Nanobody Mutants Against an Inorganic Diphosphatase from Verrucomicrobiota

The target is an inorganic diphosphatase from a Verrucomicrobiota bacterium.

Target sequence: MESRLVGVIEAEQSEDGKTERNDRLIAVAAKSQTHAEIKSLSDVSPALLKEIEHFFISYNQERGKKFRPLGRYGPKRAERLVKKQTRKARRRK

Starting nanobody, the first baseline, numbered straight along the chain: QVQLQESGGGLVQAGGSLRLSCAASGSITSNTIVGWYRQAPGKQRELVAHSLPNYLHAYADSVKGRFTISRDNAKNTVYLQMNSLKPEDTAVYYCNARSLLSRSSGDNYWGQGTQVTVSS

Predicted structure:
């Protein structure tokens, strides 16, 4: 099953005074006929996005970490993040 | 109430593929987030992927493009297809189920884990 990037929830994670980025890439099943209209996070219910963010926050609290959402962004920004991560990994290898 | 059982782990060469399965006893609803986490020796357990409501999926940066989560509601099972495996993917992989709306640890279910070992 292929999935298509629709956005990113950019975030920071803090533990023991150390803060680092911990972004969550969001995708949708590309072949799903019922969700063909979802092209960006802006097409997703704000209430659902809020509950997803609360879920990430709760998970990290259980592990003794603070998860702080910084913003919700569309697929172009998500793609740039993926390309940046891939390029960095190849240079280090 | 919900029990999770992982399967599909094993030893595989770098560049290979594995498909993990997480079978649930009991109902997984559309508001149940099912996810895959992994923990390598000496490291913290980390997110790999989540199956979210409305066919949304979430992925960690390190696995996007290589790993794909999918859900078969008829079989009450969630899968993790892992392609282009690297030695860095070596870990115990855990399945987790939690209600999206729950704030209680009582609605948080973990499997026993399945070992994935990627040889160079």
């Amino acid at each position: 099953m292929e999935s298509r990037l629709v956005g990113v929830i950019e975030a920071e994670q803090s533990e023991d005074g150390k803060t680092e980025r911990n972004d969550r890439l969001i995708a949708v099943a590309a072949k799903s006929q019922t969700h063909a209209e979802i092209k960006s996070l802006s097409d997703v219910s704000p209430a659902l996005l809020k509950e997803i963010e609360h879920f990430f926050i709760s998970y990290n609290q259980e592990r003794g970490k603070k998860f702080r959402p910084l913003g919700r962004y569309g697929p172009k920004r998500a793609e740039r993040l993926v390309k940046k991560q891939t390029r960095k990994a190849r240079r280090r290898k | 109430q919900v029990q999770l059982q992982e399967s599909g782990g094993g030893l595989v060469q770098a560049g290979g593929s594995l498909r993990l399965s997480c079978a649930a006893s009991g109902s997984i609803t559309s508001n149940t987030i099912v996810g895959w986490y992994r923990q390598a020796p000496g490291k913290q357990r980390e997110l790999v992927a989540h199956s979210l409501p409305n066919y949304l999926h979430a992925y960690a940066d390190s696995v996007k493009g290589r790993f794909t989560i999918s859900r078969d509601n008829a079989k009450n099972t969630v899968y993790l297809q892992m392609n282009s495996l690297k030695p860095e993917d070596t870990a115990v992989y855990y399945c987790n189920a939690r209600s999206l709306l729950s704030r209680s640890s009582g609605d948080n279910y973990w499997g026993q884990g399945t070992q994935v070992t990627v040889s160079s």

Structures and outcomes here are all computed: each verdict rests on a predicted interface, not on a measured affinity.

1. The first mutant carried H57→T in CDR2. H57 paired backbone to backbone with the target's A27, on a strand, and its side chain made no listed contact. The mutant was annotated as affinity-preserving, a prediction that left the baseline in place. T57 kept the backbone pairing and added a side-chain hydrogen bond to the backbone of A27. That extra bond probably counted for little, since threonine offers only a small surface in exchange for histidine.

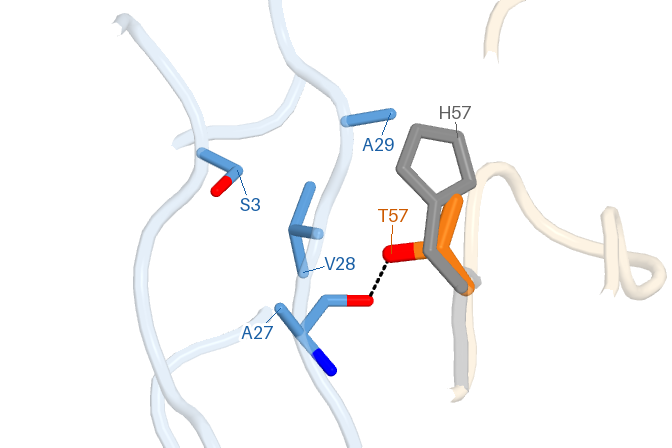
H57→T in close-up, with the old side chain gray, the new one orange and target residues S3, A27, V28 and A29 blue. Only one of the repeated predictions is pictured each time, with dashes for its possible hydrogen bonds; the discussion ignores those that don't recur across predictions.

2. The next swap was Y59→R, at the far end of CDR2. Y59 paired through its backbone with the target's L25, on the same strand as A27. Predicted affinity class: severely compromised, so the baseline stayed. The model could not place this mutant with confidence, so there are no new contacts to read. A likely reason is charge, because arginine brings a positive group close to the target's own R24.

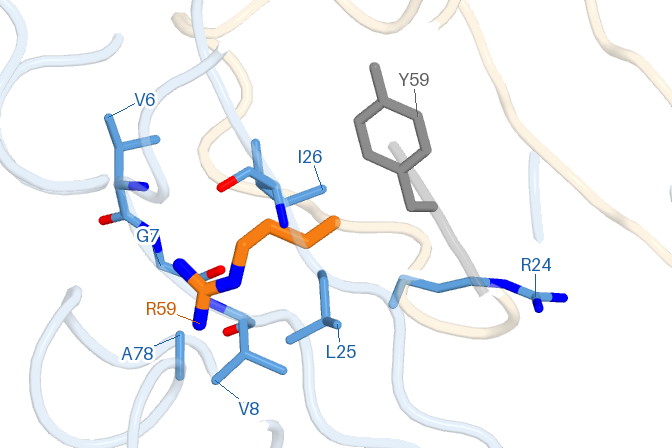
Y59→R laid onto the earlier design's pose, near target residues V6, G7, V8, R24, L25, I26 and A78.

3. This mutant combined L52→M/Y55→G/L101→I. In CDR2, L52 packed against the target's helical I52 and Y55 against its H35; in CDR3, L101 lay against E51. With all three introduced into the baseline, predicted binding held steady, and the baseline was kept. M52 still covered the target's I52, G55 only grazed A27, V28 and A29, and I101 had no lasting contact. Methionine is about as greasy as leucine, which may be why position 52 tolerated it; the contacts given up at 55 and 101 were perhaps minor ones.

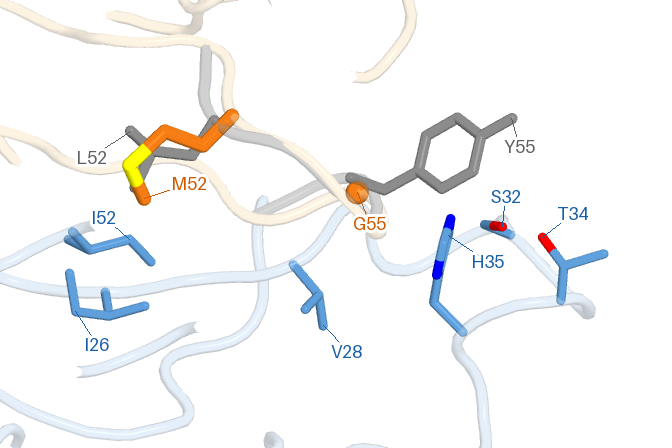
Y55→G and L52→M beside target residues I26, V28, S32, T34, H35 and I52.

4. Here the swaps were I33→L/Y59→R/L101→H. I33, in CDR1, packed on the target's F55; Y59 held its backbone pairing with L25; L101 rested on E51. Adding them should have made binding much weaker, according to the prediction, and the baseline did not move. No reliable pose came back. Y59→R had already failed alone, so it may account for the loss, and the other two swaps cannot be judged from this result.

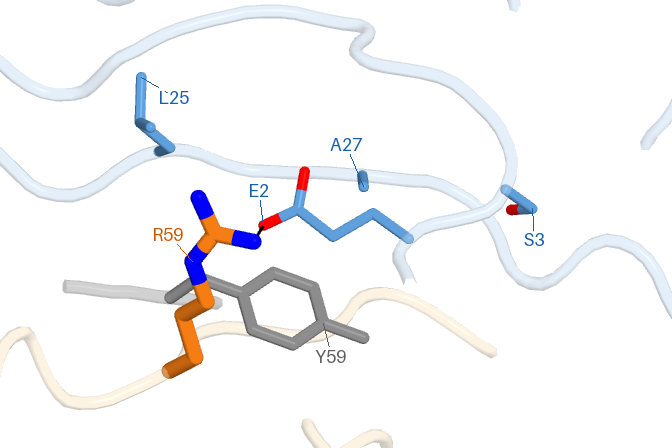
Y59→R as modelled in this mutant, near target residues E2, S3, L25 and A27.

5. R103→K changed one basic CDR3 residue for another. R103 formed a salt bridge with the target's E51 and a hydrogen bond to its H54. The mutant was flagged as probably indistinguishable from the baseline, which was retained. K103 made no lasting contact with the target, and the hydrogen bond from the binder's N108 to E62 also disappeared. These polar contacts seem to have contributed little, perhaps because they sit in water, where charges are already well satisfied.

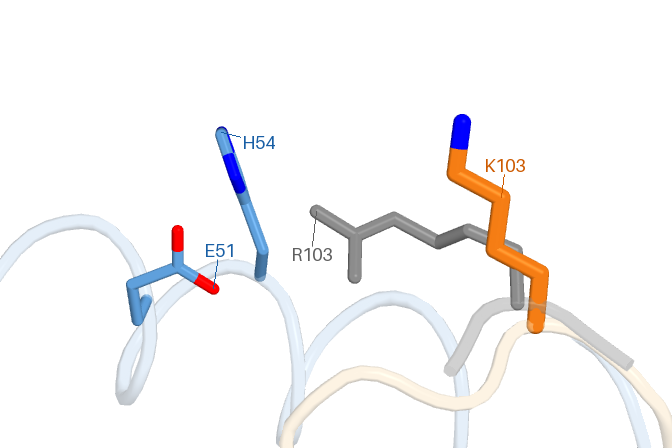
R103→K opposite target residues E51 and H54.

6. The pair L56→A/R98→E came next. L56, in CDR2, packed on the target's V44. R98, in CDR3, packed on F55 and formed a salt bridge with E62. Following these swaps, the binder was expected to hold the target far less tightly, and the baseline stood. The pose was too uncertain to interpret. Alanine removes most of leucine's greasy bulk, while glutamate would set a negative charge against E62; either could be responsible.

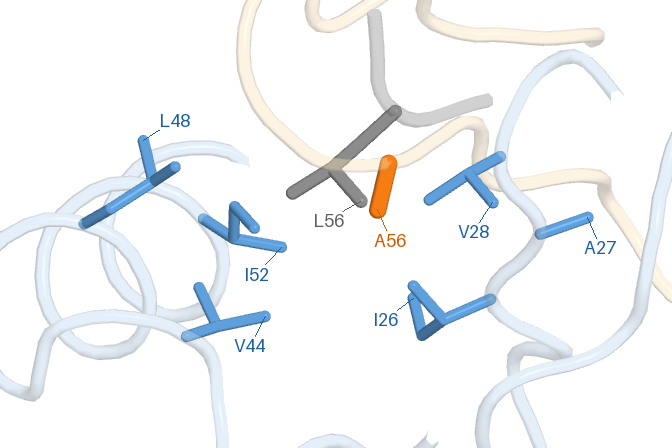
L56→A near target residues I26, A27, V28, V44, L48 and I52.

7. L56→H/L101→F altered one residue in each of two loops. L56 packed on the target's V44 and L101 on its E51. The mutant was annotated as strongly affinity-lowering, again by prediction, and was not carried forward. With no dependable pose, the contacts cannot say which swap did the harm. Histidine is more polar than leucine and would suit a greasy patch poorly, which makes it a plausible suspect.

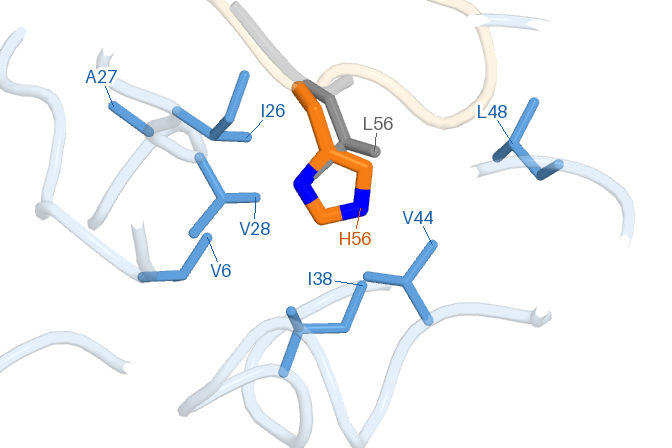
L56→H laid onto the earlier design's pose, near target residues V6, I26, A27, V28, I38, V44 and L48.

8. This mutant held L52→E/Y59→F/R98→Y. L52 covered the target's I52, Y59 paired by backbone with L25, and R98 met both F55 and E62. Predicted affinity class: heavily compromised, with the baseline unchanged. Again the pose was unreliable. The glutamate stands out, since it would put a charge where leucine had met isoleucine, but the three effects cannot be separated.

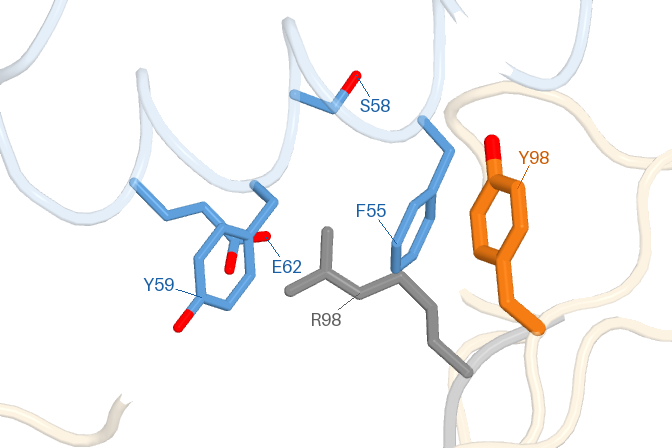
R98→Y near target residues F55, S58, Y59 and E62.

9. R98→G was then tried without company. R98 packed on the target's F55 and bridged to E62. When glycine was introduced into the baseline, predicted binding held steady, and the baseline remained. G98 made no lasting contact, and N108 lost its hydrogen bond to E62. The arginine's packing and salt bridge therefore look dispensable in the model, possibly because the bridge gained little over contact with water.

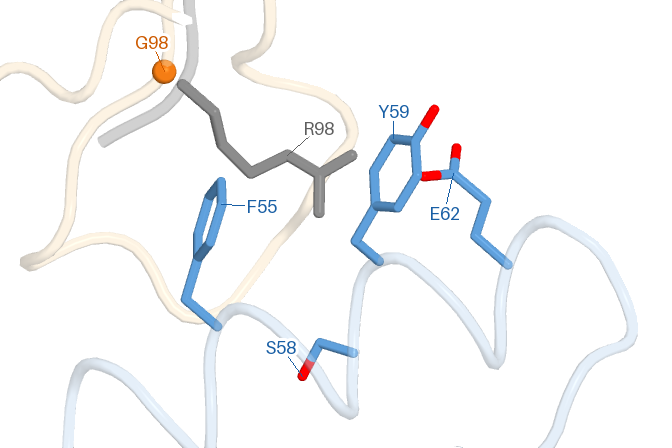
R98→G near target residues F55, S58, Y59 and E62.

10. L52→I/R98→L put a branched residue at 52 and a greasy one at 98. L52 packed on the target's I52, and R98 on F55 with its bridge to E62. Together the swaps should have made binding much weaker, by the model's estimate, so neither was kept. No trustworthy pose emerged. Both replacements are hydrophobic and neither is an obvious clash of chemistry, so the contacts leave this result unexplained.

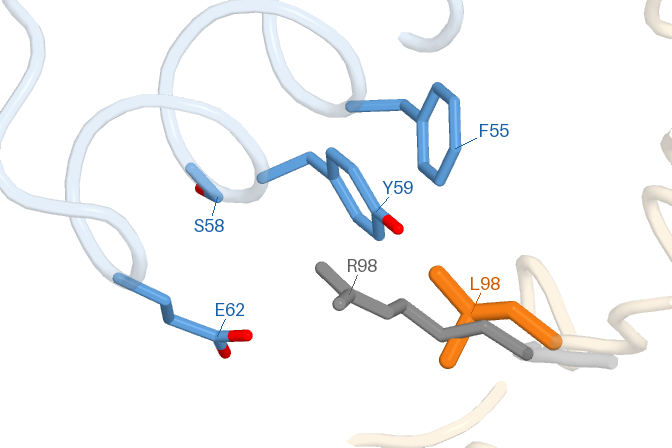
R98→L near target residues F55, S58, Y59 and E62.

11. H57→F returned to the CDR2 position that pairs by backbone with the target's A27. The mutant was flagged as probably tighter than the baseline and became the new baseline. F57 kept the pairing and also packed on V28 and A29, while the binder's L47 gained contact with F56. The bond from N108 to E62 was lost. A large aromatic ring probably buries more of this greasy strand than histidine or threonine could.

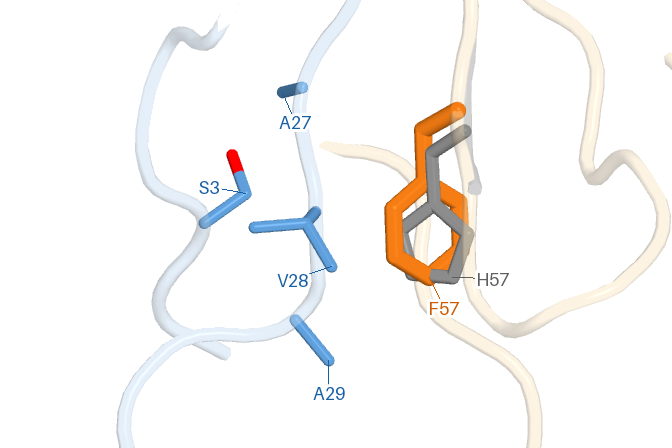
H57→F over target residues S3, A27, V28 and A29.

12. On that baseline came V34→L/H50→L/S105→V. V34, in CDR1, had no lasting contact; H50, in CDR2, packed on the target's F55; S105, in CDR3, only brushed E62. Following the three swaps, the binder was predicted to hold the target more tightly, and all three were carried forward. L50 reached both F55 and F56, whereas L34 and V105 made no steady contact. Leucine is greasier than histidine and so better matched to two phenylalanines, though the gain belongs to the trio.

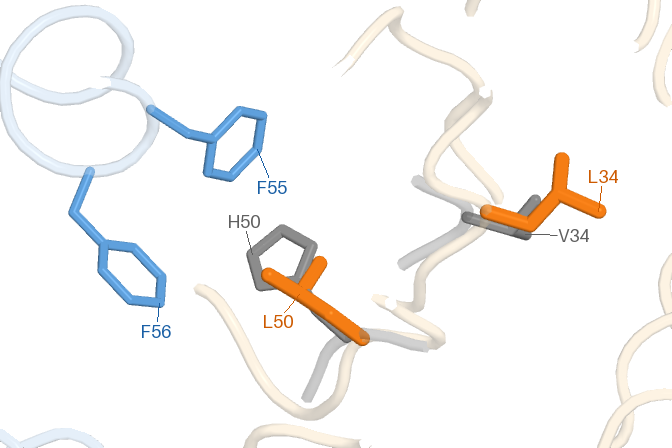
H50→L and V34→L near target residues F55 and F56.

13. I33→L/L56→V traded one aliphatic side chain for another at two sites. I33 packed on the target's F55, and L56 on V28 and V44. The mutant was annotated as strongly affinity-lowering in the prediction, and the baseline held. L33 still packed on F55, but V56 merely grazed I26, A27 and V28. Valine is shorter than leucine and may not fill the space, although I33→L cannot be cleared.

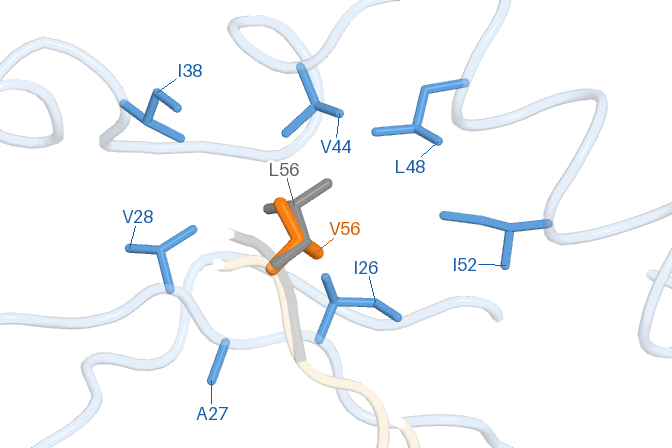
L56→V near target residues I26, A27, V28, I38, V44, L48 and I52.

14. The swaps here were L52→M/F57→S/S99→V. L52 packed on the target's I52; F57 paired with A27 and covered V28 and A29; S99, in CDR3, touched nothing steadily. Predicted affinity class: compromised, and the baseline was kept. M52 packed on I26 and I52, and S57 kept only the backbone pairing. The lost aromatic surface at 57 is the likeliest cause, but the swaps were not tested apart.

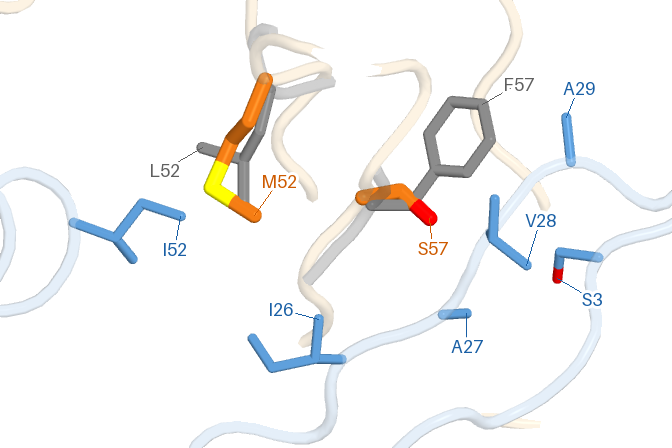
F57→S and L52→M near target residues S3, I26, A27, V28, A29 and I52.

15. L52→I/L100→D joined a conservative swap to a drastic one. L52 packed on the target's I52, and L100, in CDR3, on E51 and I52. When the pair was introduced into the baseline, predicted binding improved, and both swaps were carried forward. I52 kept its partner, D100 made no lasting contact, and F57 now also reached S3 and A27. Losing a greasy contact beside an acidic residue would not normally help, so the contacts do not clearly explain the gain.

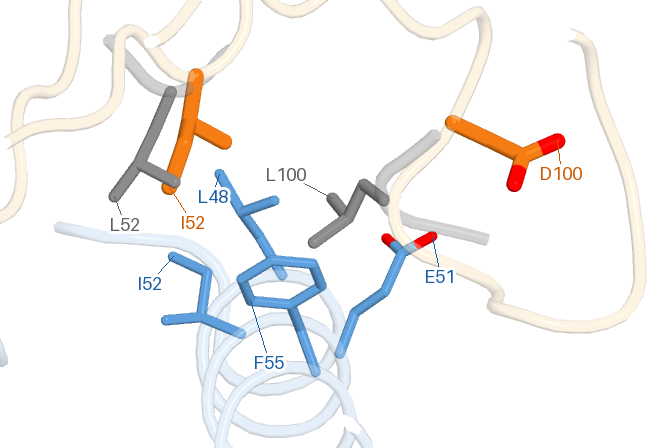
L100→D and L52→I near target residues L48, E51, I52 and F55.

16. F57→T/N108→D followed. F57 packed on the target's S3, A27, V28 and A29 while pairing with A27; N108, in CDR3, had no steady contact at this stage. Adding the pair should have made binding weaker, on prediction, so the baseline stayed. T57 kept the pairing and bonded to the backbone of A27, but its packing was gone. One polar bond probably does not repay the loss of an aromatic ring, though N108→D may have played a part.

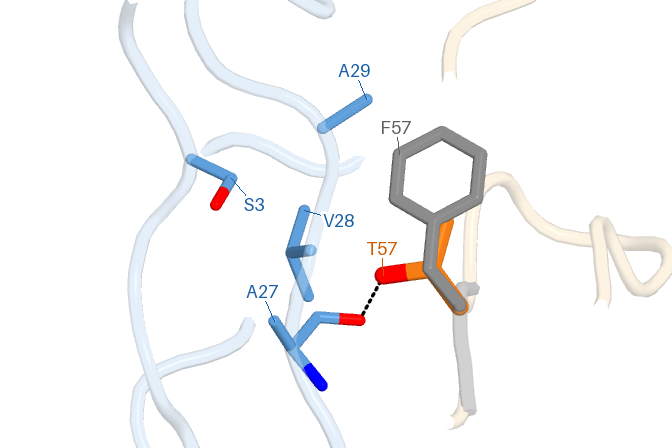
F57→T near target residues S3, A27, V28 and A29.

17. L50→I/I52→L exchanged the two aliphatic shapes within CDR2. L50 packed on the target's F55 and I52 on its I52. The mutant was flagged as probably tighter than the baseline and replaced it. Both new residues kept those partners, P53 regained L48, and Q44 bonded to the backbone of R63. Since greasiness hardly changed, a better fit of shape is the likely reason, with the credit shared.

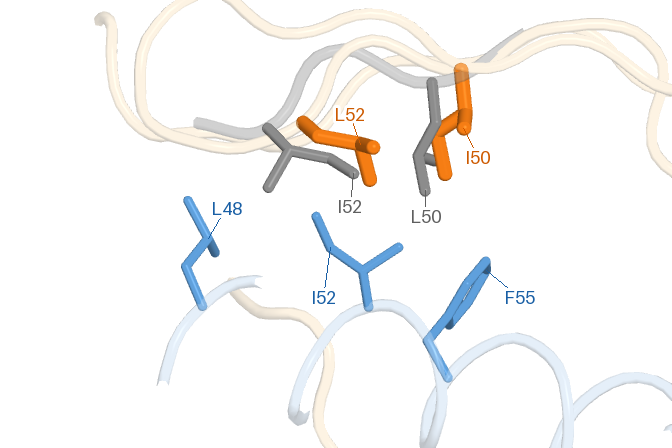
I52→L and L50→I near target residues L48, I52 and F55.

18. A58→R replaced a small CDR2 residue that brushed the target's L25, I26 and F56. Following this swap, the binder was expected to grip the target far less tightly, and the baseline was kept. R58 packed on R24 and F56 but brought its positive charge close to that of R24, and L47 lost F56. Repulsion between like charges, along with the added bulk, probably explains the fall.

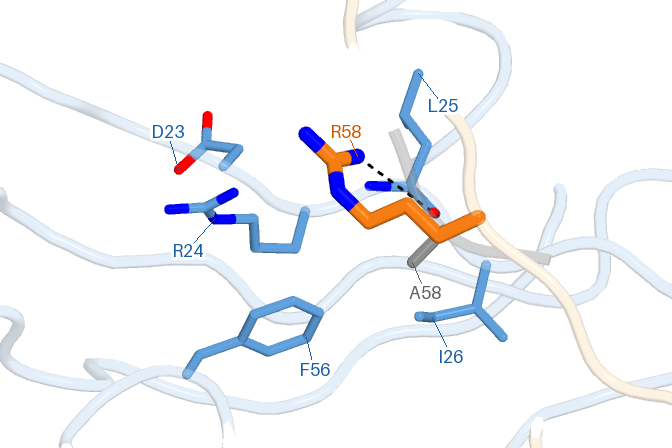
A58→R near target residues D23, R24, L25, I26 and F56.

The best design is therefore the L50→I/I52→L mutant. Relative to the start it carries V34→L, H50→I, H57→F, L100→D and S105→V, with position 52 back to leucine, and it is predicted to bind far better.

Final nanobody: QVQLQESGGGLVQAGGSLRLSCAASGSITSNTILGWYRQAPGKQRELVAISLPNYLFAYADSVKGRFTISRDNAKNTVYLQMNSLKPEDTAVYYCNARSDLSRSVGDNYWGQGTQVTVSS

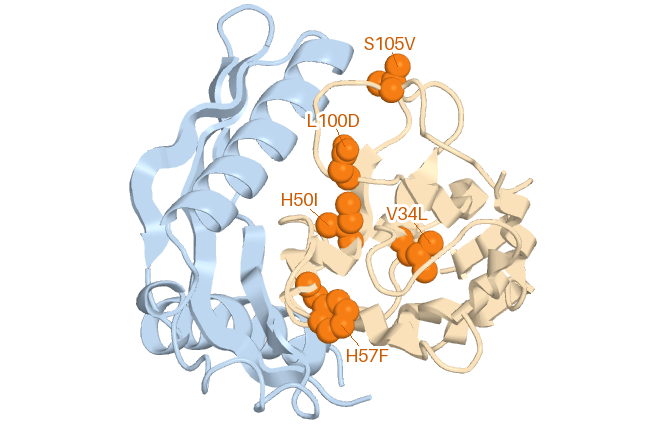
The whole final complex, target pale blue and binder pale orange, with the side chains that differ from the start as orange spheres.

What this target wants from a binder, as far as the predictions go, is a greasy CDR2 laid between a strand and a helix. On the strand, position 57 favors phenylalanine, which pairs with A27 and covers V28 and A29. Threonine only matched the original histidine, and mutants that gave up the phenylalanine for serine or threonine fell back, though other swaps came with them.

On the helix, position 50 favors leucine or isoleucine against F55, and position 52 an uncharged aliphatic side chain against I52. Methionine was tolerated at 52 in one combination, while glutamate appeared only in a mutant that failed. Position 56 seems to need leucine: alanine, histidine and valine all came with steep predicted losses, but never alone.

Two CDR2 positions are best kept free of positive charge. Arginine failed on its own at both 58 and 59, near the target's R24, so the predictions favor a small residue at 58 and the original tyrosine at 59.

The charged CDR3 contacts matter less than they look. R98 could become glycine, and R103 lysine, with no predicted cost, and L100 could become aspartate within an improving pair. The framework also contributes, with Y37 and L47 packing on the target's Y59 and R45 bonding through its backbone to R63. Those positions were never varied, so the safest course is to leave them alone.